Nanobody variants against a bacterial shikimate kinase

The target is a bacterial shikimate kinase, the enzyme that phosphorylates shikimate on the route to the aromatic amino acids. The binder is a nanobody that sits on a largely helical patch of its surface.

Target sequence: MSLKYKRITLIGMSGVGKTTFGKELAKQESYTFIDTDLLIEKQLHSKIKPYIKKYGEKNFKALEENTILNLPIDEHTIISTGGSVIYSENAMNYLKKESTIVYLKDSLKNIKNRIKDFNKRGLIMGNHDSLESLYNERRKYYENYADITINYPDFFSISKILHTITSHLS

Starting nanobody: EVQLVESGGGLVQPGGSLTLSCAASGSKFLIYAMAWYRQAPGKKRELVAGIGFHGIAEYADSVKGRFTISRDNAKNSVYLQMNSLRAEDTAVYYCAVLESGPDLDVHWGQGTLVTVSS

Folding the sequences together gives this model.
């Protein structure tokens, strides 16, 4: 089966499985897979959470933006992004110009269930006090930037979610 | 296998200049990022400067304004122009490249010594 789009960028909340499904989709379709968070960590020789703790969210946003603006996006590439990338207009404009933006959308309920230790995962909260507040704000950004929104089926396995994604993009 | 050939190290007086060069060969993939690191005696290796495929660079605070990183994508080469050198810049300098392959492999050079001394 052949994907309709040659350059794909996955956006969405932490916990929707952008890396898991993106990597498996890329393997399935013989695409190159790029995880921008992994790329940042390779460049830093450090994990993102300790970096943010030491240097702050503003410095991380600038680093993430520069990493993405440097990214050569060739045909047959799937890119997984960090959940807060939508706050960088420059990064998102570049990704939208060079690729098809696909929003992987799951319900707040399912996100809560997968992200029980929310603060331990290094999720960038900004000024938000709850996952619900963060989810509602980011959903507006994701939907605004997305070329395609893929709604996850409720109460389904990894294989059914992957099939849903593949079907939308074929 | 990716091989990195570094050159340009040496002895220089304080206030002097050096240009380091590093050429990468044998890569099966695009070289996504290139960087210079350094390690002074008794210290941890630290990033000096990095540059991505499209030429956007970043620098350690200690070298901003004195060092300039650049790359030539056709030659898979990275350069570090070091001006206004100080004794504190004395270190072994290492070239590193990040390949865009499926594992995002990092490859390191052997290092070139820069000594800043009167």
């Amino acid at each position: 089966m052949s994907l309709k789009y040659k350059r794909i960028t996955l956006i969405g909340m932490s916990g929707v499985g952008k890396t898991t499904f993106g990597k498996e989709l890329a393997k399935q379709e013989s695409y190159t897979f790029i995880d921008t968070d992994l790329l940042i960590e390779k460049q830093l020789h450090s994990k993102i959470k300790p970096y943010i703790k030491k240097y702050g969210e503003k410095n991380f946003k600038a680093l993430e933006e520069n990493t993405i603006l440097n990214l050569p996006i060739d045909e047959h590439t799937i890119i997984s992004t960090g959940g807060s990338v939508i706050y960088s207009e420059n990064a998102m404009n570049y990704l939208k110009k060079e690729s098809t933006i696909v929003y992987l959308k799951d319900s707040l309920k399912n996100i809560k269930n997968r992200i029980k230790d929310f603060n331990k995962r290094g999720l960038i909260m900004g000024n938000h006090d709850s996952l619900e507040s963060l989810y509602n704000e980011r959903r507006k950004y994701y939907e605004n930037y997305a070329d395609i929104t893929i709604n996850y089926p409720d109460f389904f396995s990894i294989s059914k979610i992957l099939h849903t994604i593949t079907s939308h993009l074929s | 296998e990716v091989q990195l050939v570094e050159s340009g190290g040496g002895l220089v007086q304080p206030g002097g200049s050096l240009t380091l060069s590093c050429a990468a060969s044998g890569s099966k993939f695009l070289i996504y990022a290139m960087a210079w690191y350094r390690q002074a005696p008794g210290k941890k290796r630290e990033l000096v400067a990095g540059i991505g495929f499209h030429g956007i660079a970043e620098y350690a605070d200690s070298v901003k304004g004195r060092f300039t990183i650049s790359r030539d994508n056709a030659k898979n080469s990275v350069y570090l122009q070091m001006n206004s050198l100080r004794a504190e810049d004395t270190a072994v300098y290492y070239c590193a490249v990040l390949e865009s392959g499926p594992d995002l492999d990092v490859h390191w050079g052997q290092g070139t010594l820069v000594t800043v001394s009167s």

One side of the target site runs from Leu39 through Lys42 and Gln43 to the loop residue His45, with Ile34 on a nearby strand. The other follows a helix from Asn59 to Asn70 into a loop at Leu71 and Pro72. Numbering is sequential along each chain and follows no antibody scheme. All the complexes are models, and all binding outcomes are predictions drawn from them. Each design is built on the best one so far, which I call the template.

The first design is Y32V/I56Y. The binder's Tyr32, in CDR1, lies against target Leu39, Leu71 and Pro72 and hydrogen bonds to the Thr67 backbone. Its Ile56, in CDR2, rests on target Asn66, Leu69 and Asn70, with a main-chain hydrogen bond to Asn70. In the prediction, the pair renders the binder far less sticky toward the target. The model finds no reliable placement for it. Shrinking one well-seated side chain while enlarging another plausibly spoils the fit.

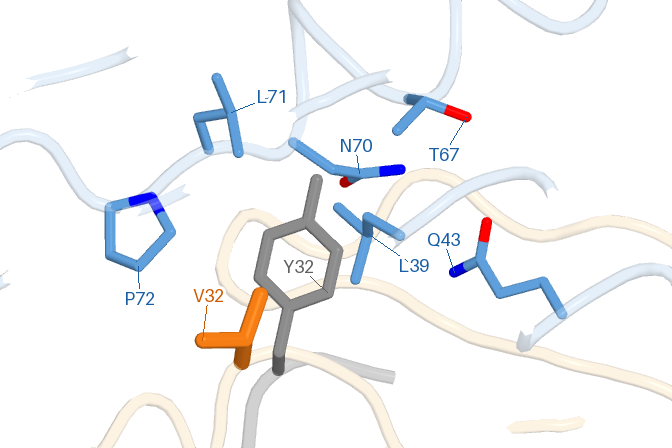
Y32V beside target Leu39, Thr67, Leu71 and Pro72, with the old side chain gray, the new one orange and target residues blue. Each close-up shows one of several predicted models, with close polar atoms joined by dashes; the text follows the consensus of the predictions, so the two can differ.

A33W/I56T changes the same isoleucine along with the binder's Ala33, a CDR1 residue that only grazes target Gln43. Judged against the template, this variant's predicted hold is far looser. Its position on the target is uncertain, so I cannot read new contacts. Threonine keeps the branching of isoleucine but offers less nonpolar surface to target Leu69, although this design alone cannot clear the tryptophan.

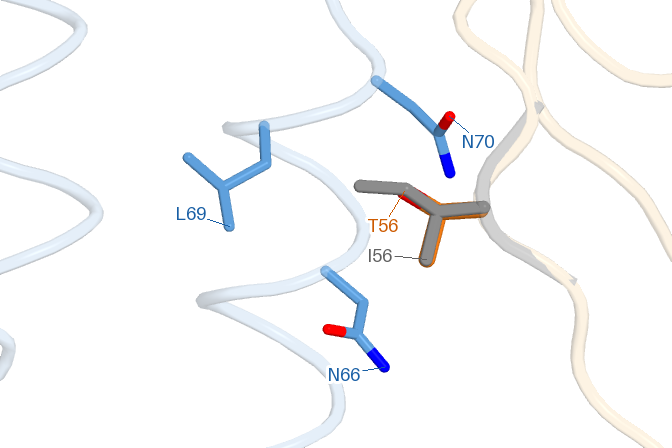
I56T laid onto the template's pose, with target Asn66, Leu69 and Asn70.

Y32F/H54I removes the hydroxyl from binder Tyr32 and replaces His54 in CDR2. That histidine leans on target Asn70, bonds to it through the main chain, and also hydrogen bonds to target Tyr94. What the pair does, basically, is reduce predicted binding sharply. No dependable pose emerges. Both edits remove side-chain hydrogen bonding groups, which suggests that nonpolar bulk is not enough at one or both positions.

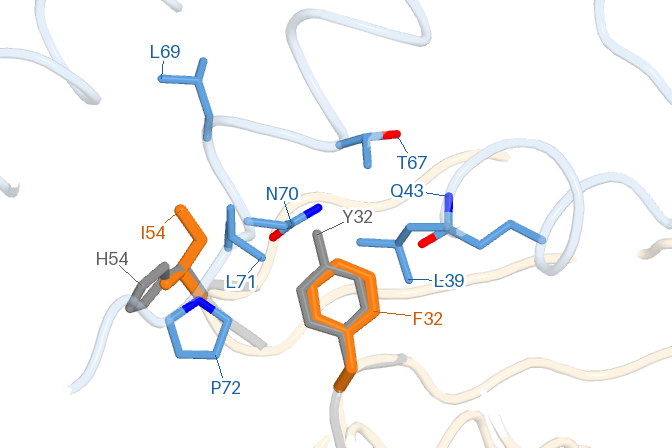
Y32F/H54I laid onto the template's pose, with target Leu39, Thr67, Asn70 and Pro72.

Y32E/D103T puts an acid in place of the tyrosine and changes the binder's Asp103, in CDR3, which just brushes target Lys42. The modelled binder comes out much less sticky, and it has no settled orientation. I suspect the glutamate, since a charge should be poorly accommodated among target Leu39, Leu71 and Pro72.

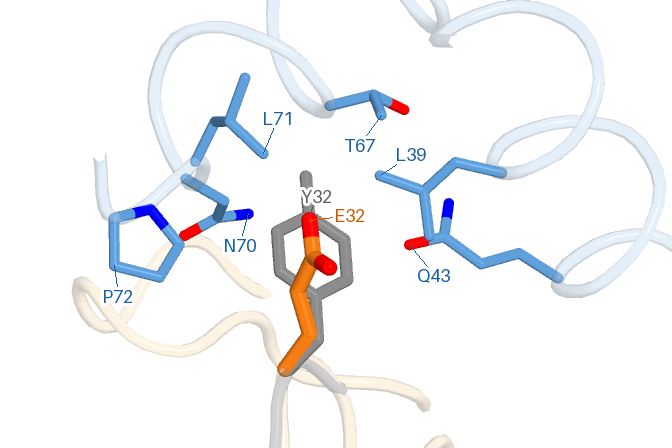
Y32E laid onto the template's pose, with target Leu39, Thr67, Leu71 and Pro72.

Y32L/F53I makes two binder rings aliphatic: Tyr32 and the CDR2 residue Phe53, both of which touch target Pro72. The predicted hold is far looser than the template's, and the complex is too uncertain to interpret. Leucine suits a nonpolar patch in principle, but it may lack the reach and flat face of tyrosine, and it cannot supply the side-chain bond to target Thr67.

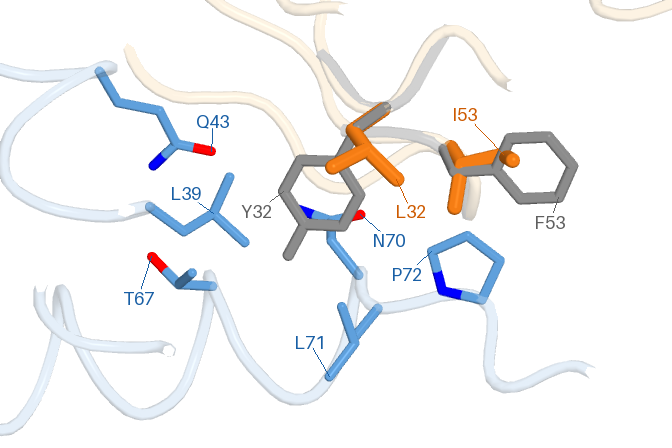
Y32L/F53I laid onto the template's pose, with target Leu39, Thr67, Leu71 and Pro72.

D103Q/V106Y alters the binder's Asp103 and Val106, CDR3 residues that each make only glancing contact with target Lys42. These edits leave predicted binding about as it was, so the starting design remains the template. Gln103 stays marginal. Tyr106 reaches target His45, but the binder's framework residues Tyr37 and Trp108 stop packing against that histidine, so gain and loss may cancel.

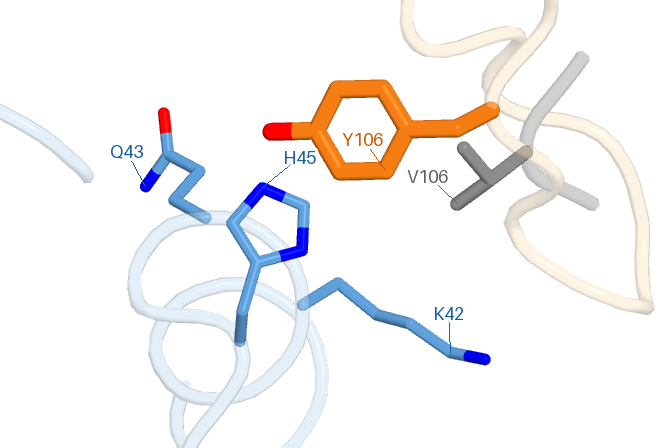
V106Y with target Lys42, Gln43 and His45.

A33W/V106Y enlarges the binder's Ala33 and Val106, which scarcely reach target Gln43 and Lys42, respectively. Together the edits are predicted to make the binder far stickier, and this design becomes the template. Trp33 now lies against Gln43, and Tyr106 against Lys42 and His45. Binder Tyr32 gives up its contact with target Leu71, and binder Leu104 its main-chain bond to Lys42.

The rings probably fill space that the small residues left empty. Since V106Y brought no gain alongside D103Q, Trp33 may be the larger contributor, though neither edit is tested alone. The result also points to I56T as the likelier liability in A33W/I56T.

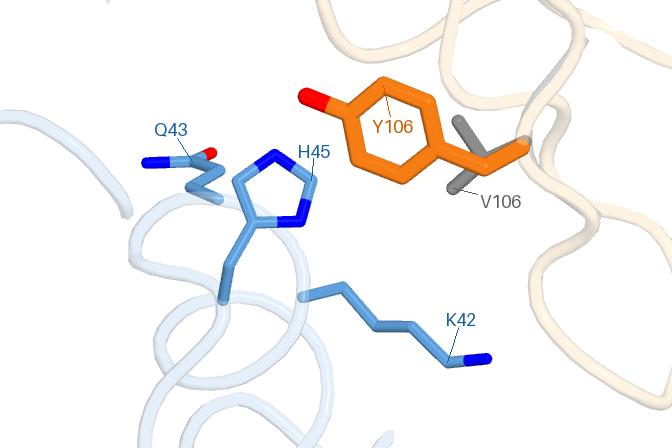
V106Y beside target Lys42, Gln43 and His45.

H54G/I56W returns to CDR2. In this template, binder His54 touches target Asn70 and Leu71 and hydrogen bonds with both and with Tyr94, while Ile56 still covers target Asn66, Leu69 and Asn70. Against the template, the computed hold is far looser, and no trustworthy pose remains. Glycine removes the histidine side chain entirely, and tryptophan may be too large to lie against the helix. Either could account for the drop.

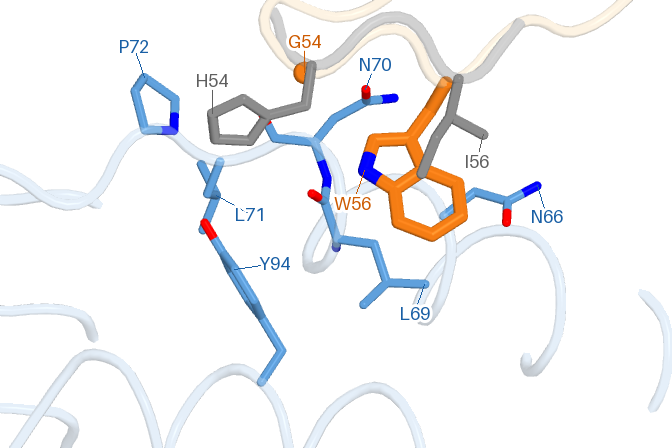
H54G/I56W laid onto the template's pose, with target Asn66, Leu69, Asn70, Leu71 and Tyr94.

F53Y/I56S adds a hydroxyl to the binder ring that rests on target Pro72 and trims the isoleucine over target Leu69 to a serine. The effect is a large reduction in predicted binding, with the binder's placement left unresolved. Designs with tyrosine, threonine, tryptophan and serine at position 56 have all fared badly. Each carries a second edit, but I infer that this spot prefers a medium-sized nonpolar side chain.

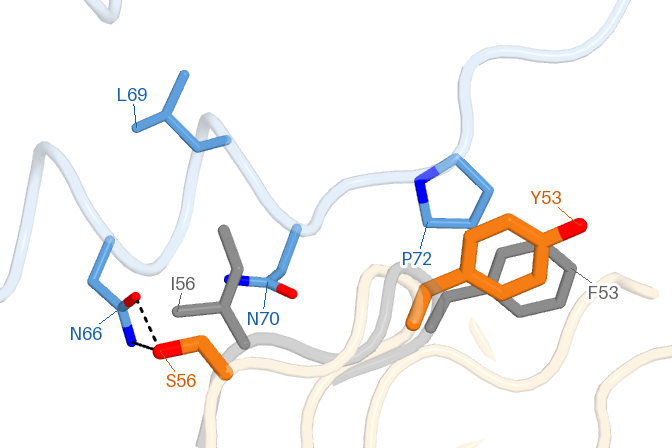
F53Y/I56S with target Asn66, Leu69, Asn70 and Pro72.

E58T/L98I involves both sides of the site. Binder Glu58, in CDR2, skims target Leu63 and Asn66, and binder Leu98, in CDR3, sits against target Lys42. The pair renders the modelled binder stickier, and both edits pass into the template. Thr58 settles on Leu63 and hydrogen bonds to Asn66, while Ile98 meets Leu39, Lys42 and Gln43.

Nearby, binder Tyr37 shifts its hydrogen bond from target His45 to the Gln43 backbone, and binder Arg45 comes against target His45. Binder Leu30 loses touch with target Pro72, and His54 loses its bond to target Tyr94. Both new beta-branched side chains seem to fit the helical surface more closely, and I cannot divide the credit.

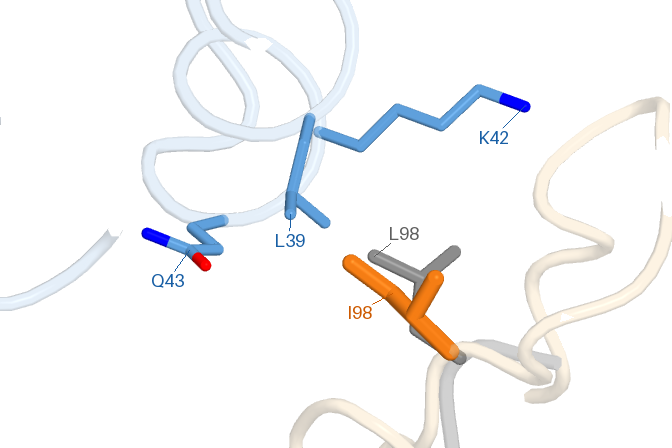
L98I with target Leu39, Lys42 and Gln43.

H54V/T58L makes two polar binder residues nonpolar. His54 currently contacts target Asn70 and Pro72, with its main chain bonded to Asn70, and Thr58 engages target Leu63 and Asn66. This variant's expected hold is far looser than the template's. Val54 still touches Asn70 but without the hydrogen bond, and Leu58 hardly meets Leu63 or Asn66. Binder Ile56 also comes away from Asn66, and Tyr37 from target His45. The asparagine-bearing helix appears to need polar partners to keep CDR2 seated.

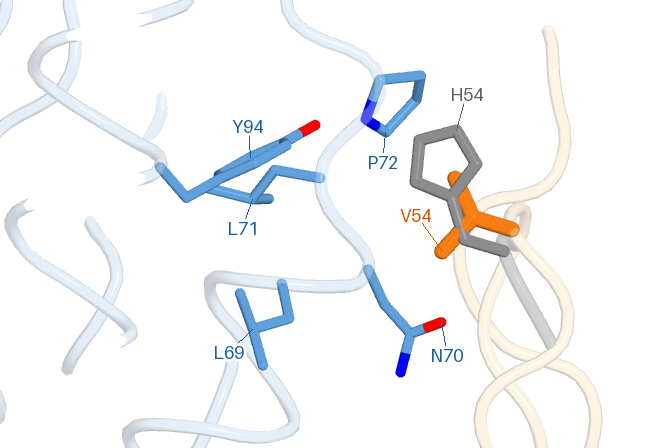
H54V with target Leu69, Asn70, Leu71, Pro72 and Tyr94.

L104W/Y106L moves aromatic bulk along CDR3. Binder Leu104 lies on target Leu38, Leu39 and Lys42, with a main-chain bond to Lys42, and Tyr106 rests on that lysine and bonds to its backbone. What the exchange does is boost predicted binding, so it becomes the template. Trp104 spans target Ile34, Leu39 and Leu71, and Leu106 keeps contact with Lys42.

Binder Tyr32 gains hydrogen bonds to target Gln43 and the Thr67 backbone, plus contact with Asn70, while binder Arg45 leaves target His45. My reading is that the indole bridges nonpolar residues from both sides of the site and outweighs the bonds these positions lose to Lys42, though Leu106 may contribute too.

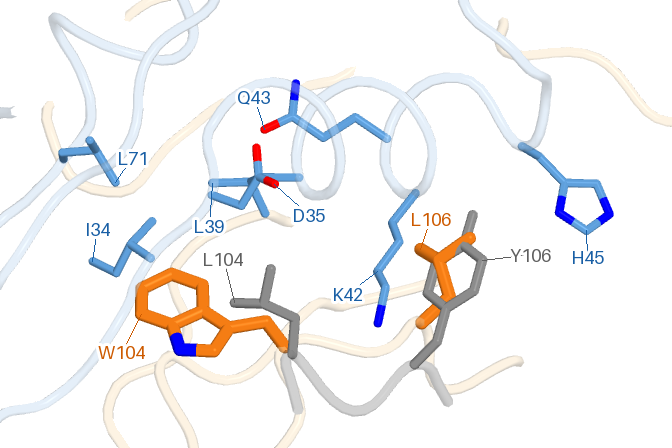
L104W/Y106L with target Ile34, Leu39, Lys42, His45 and Leu71.

Y32R/D103T replaces that tyrosine, now lying among target Leu39, Asn70, Leu71 and Pro72, and binder Asp103, whose main chain here bonds to target Lys42. The edits are predicted to make the binder less sticky. Arg32 only grazes target Ile34, Leu71 and Pro72, and Thr103 has no consistent partner. Binder Ile98 loses target Leu39 and Trp104 loses Leu71, although His54 picks up target Pro72 and Leu106 target His45. As with glutamate, a flexible charged chain seems a poor substitute for the ring in this nonpolar cluster.

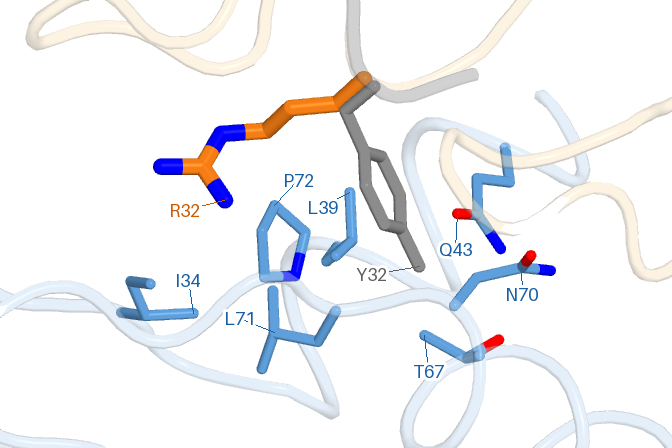
Y32R with target Ile34, Leu39, Gln43, Leu71 and Pro72.

F53T/G55T changes binder Phe53, on target Pro72, and Gly55, whose backbone bonds to target Asn70. Judged against the template, the predicted hold is neither appreciably firmer nor looser, and the edits are not kept. Both threonines make only faint contact with the target. Binder Tyr32 also loses its bond to target Gln43, and Leu106 its contact with Lys42. The contacts do not explain why these losses cost so little.

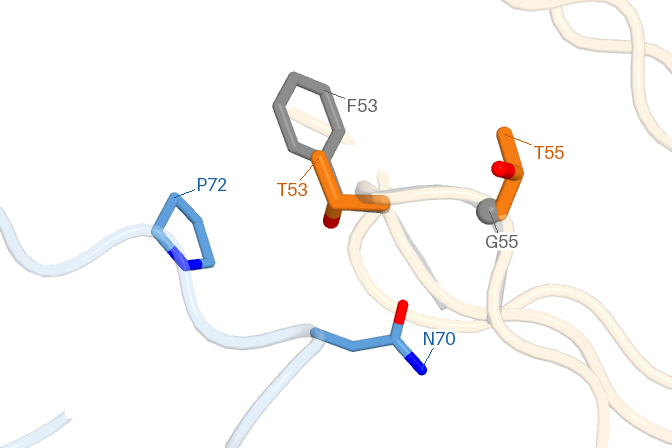
F53T/G55T with target Asn70 and Pro72.

F53L/G55N replaces the same binder residues facing target Pro72 and Asn70. It leaves predicted binding essentially as it was, and the template stands. Leu53 keeps the contact with Pro72, Asn55 just brushes Asn70, and Tyr32 and Leu106 show the same losses as before. These two positions appear tolerant, which suggests that the earlier designs containing F53I and F53Y suffered mainly from their other edits.

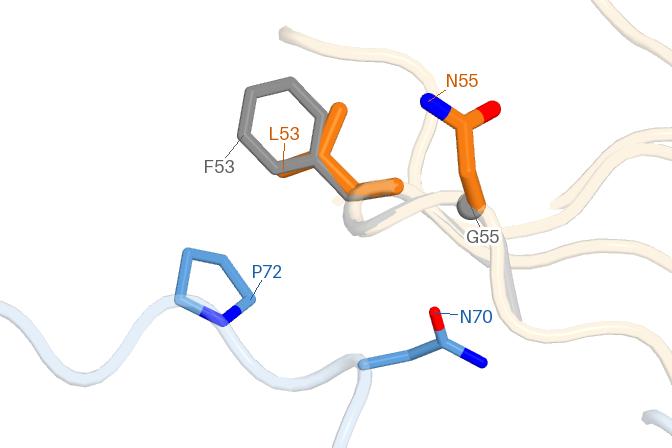
F53L/G55N with target Asn70 and Pro72.

The best design of the series is therefore A33W/E58T/L98I/L104W/V106L relative to the start. It is predicted to bind far better than the starting nanobody, and its interface is modelled with confidence.

Final sequence: EVQLVESGGGLVQPGGSLTLSCAASGSKFLIYWMAWYRQAPGKKRELVAGIGFHGIATYADSVKGRFTISRDNAKNSVYLQMNSLRAEDTAVYYCAVIESGPDWDLHWGQGTLVTVSS

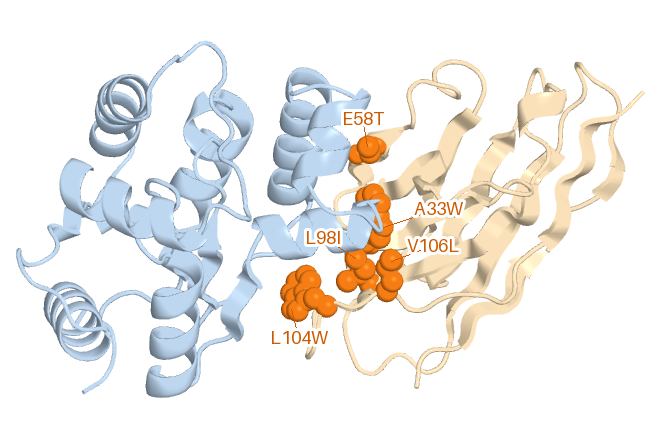
The whole final complex, with the target pale blue, the binder pale orange and side chains that differ from the start as orange spheres.

The predictions favor a binder that covers the target's nonpolar patch of Ile34, Leu39, Leu71 and Pro72 with aromatic rings. Here those are Trp104 and Tyr32, whose hydroxyl also suits the polar groups at the patch's edge. Along the helix carrying target Asn66 and Asn70, they favor a mix of close packing and hydrogen bonds from CDR2: histidine at 54, a medium-sized nonpolar isoleucine at 56 and a small polar threonine at 58. Over target Lys42 and Gln43, they favor a large ring at binder position 33, isoleucine at 98, and leucine or tyrosine at 106. In the final model, binder Asp105 adds a salt bridge to Lys42, and framework Tyr37 and Trp108 support target Gln43 and His45.

Binder positions 53 and 55 leave room for variation. The changes to avoid are a charge or loss of the phenol at 32, glycine or aliphatic residues at 54, bulky aromatic or small polar residues at 56, and possibly leucine at 58. Because every edit comes paired with another, these predicted preferences are best supported where several designs agree, at positions 32, 54 and 56.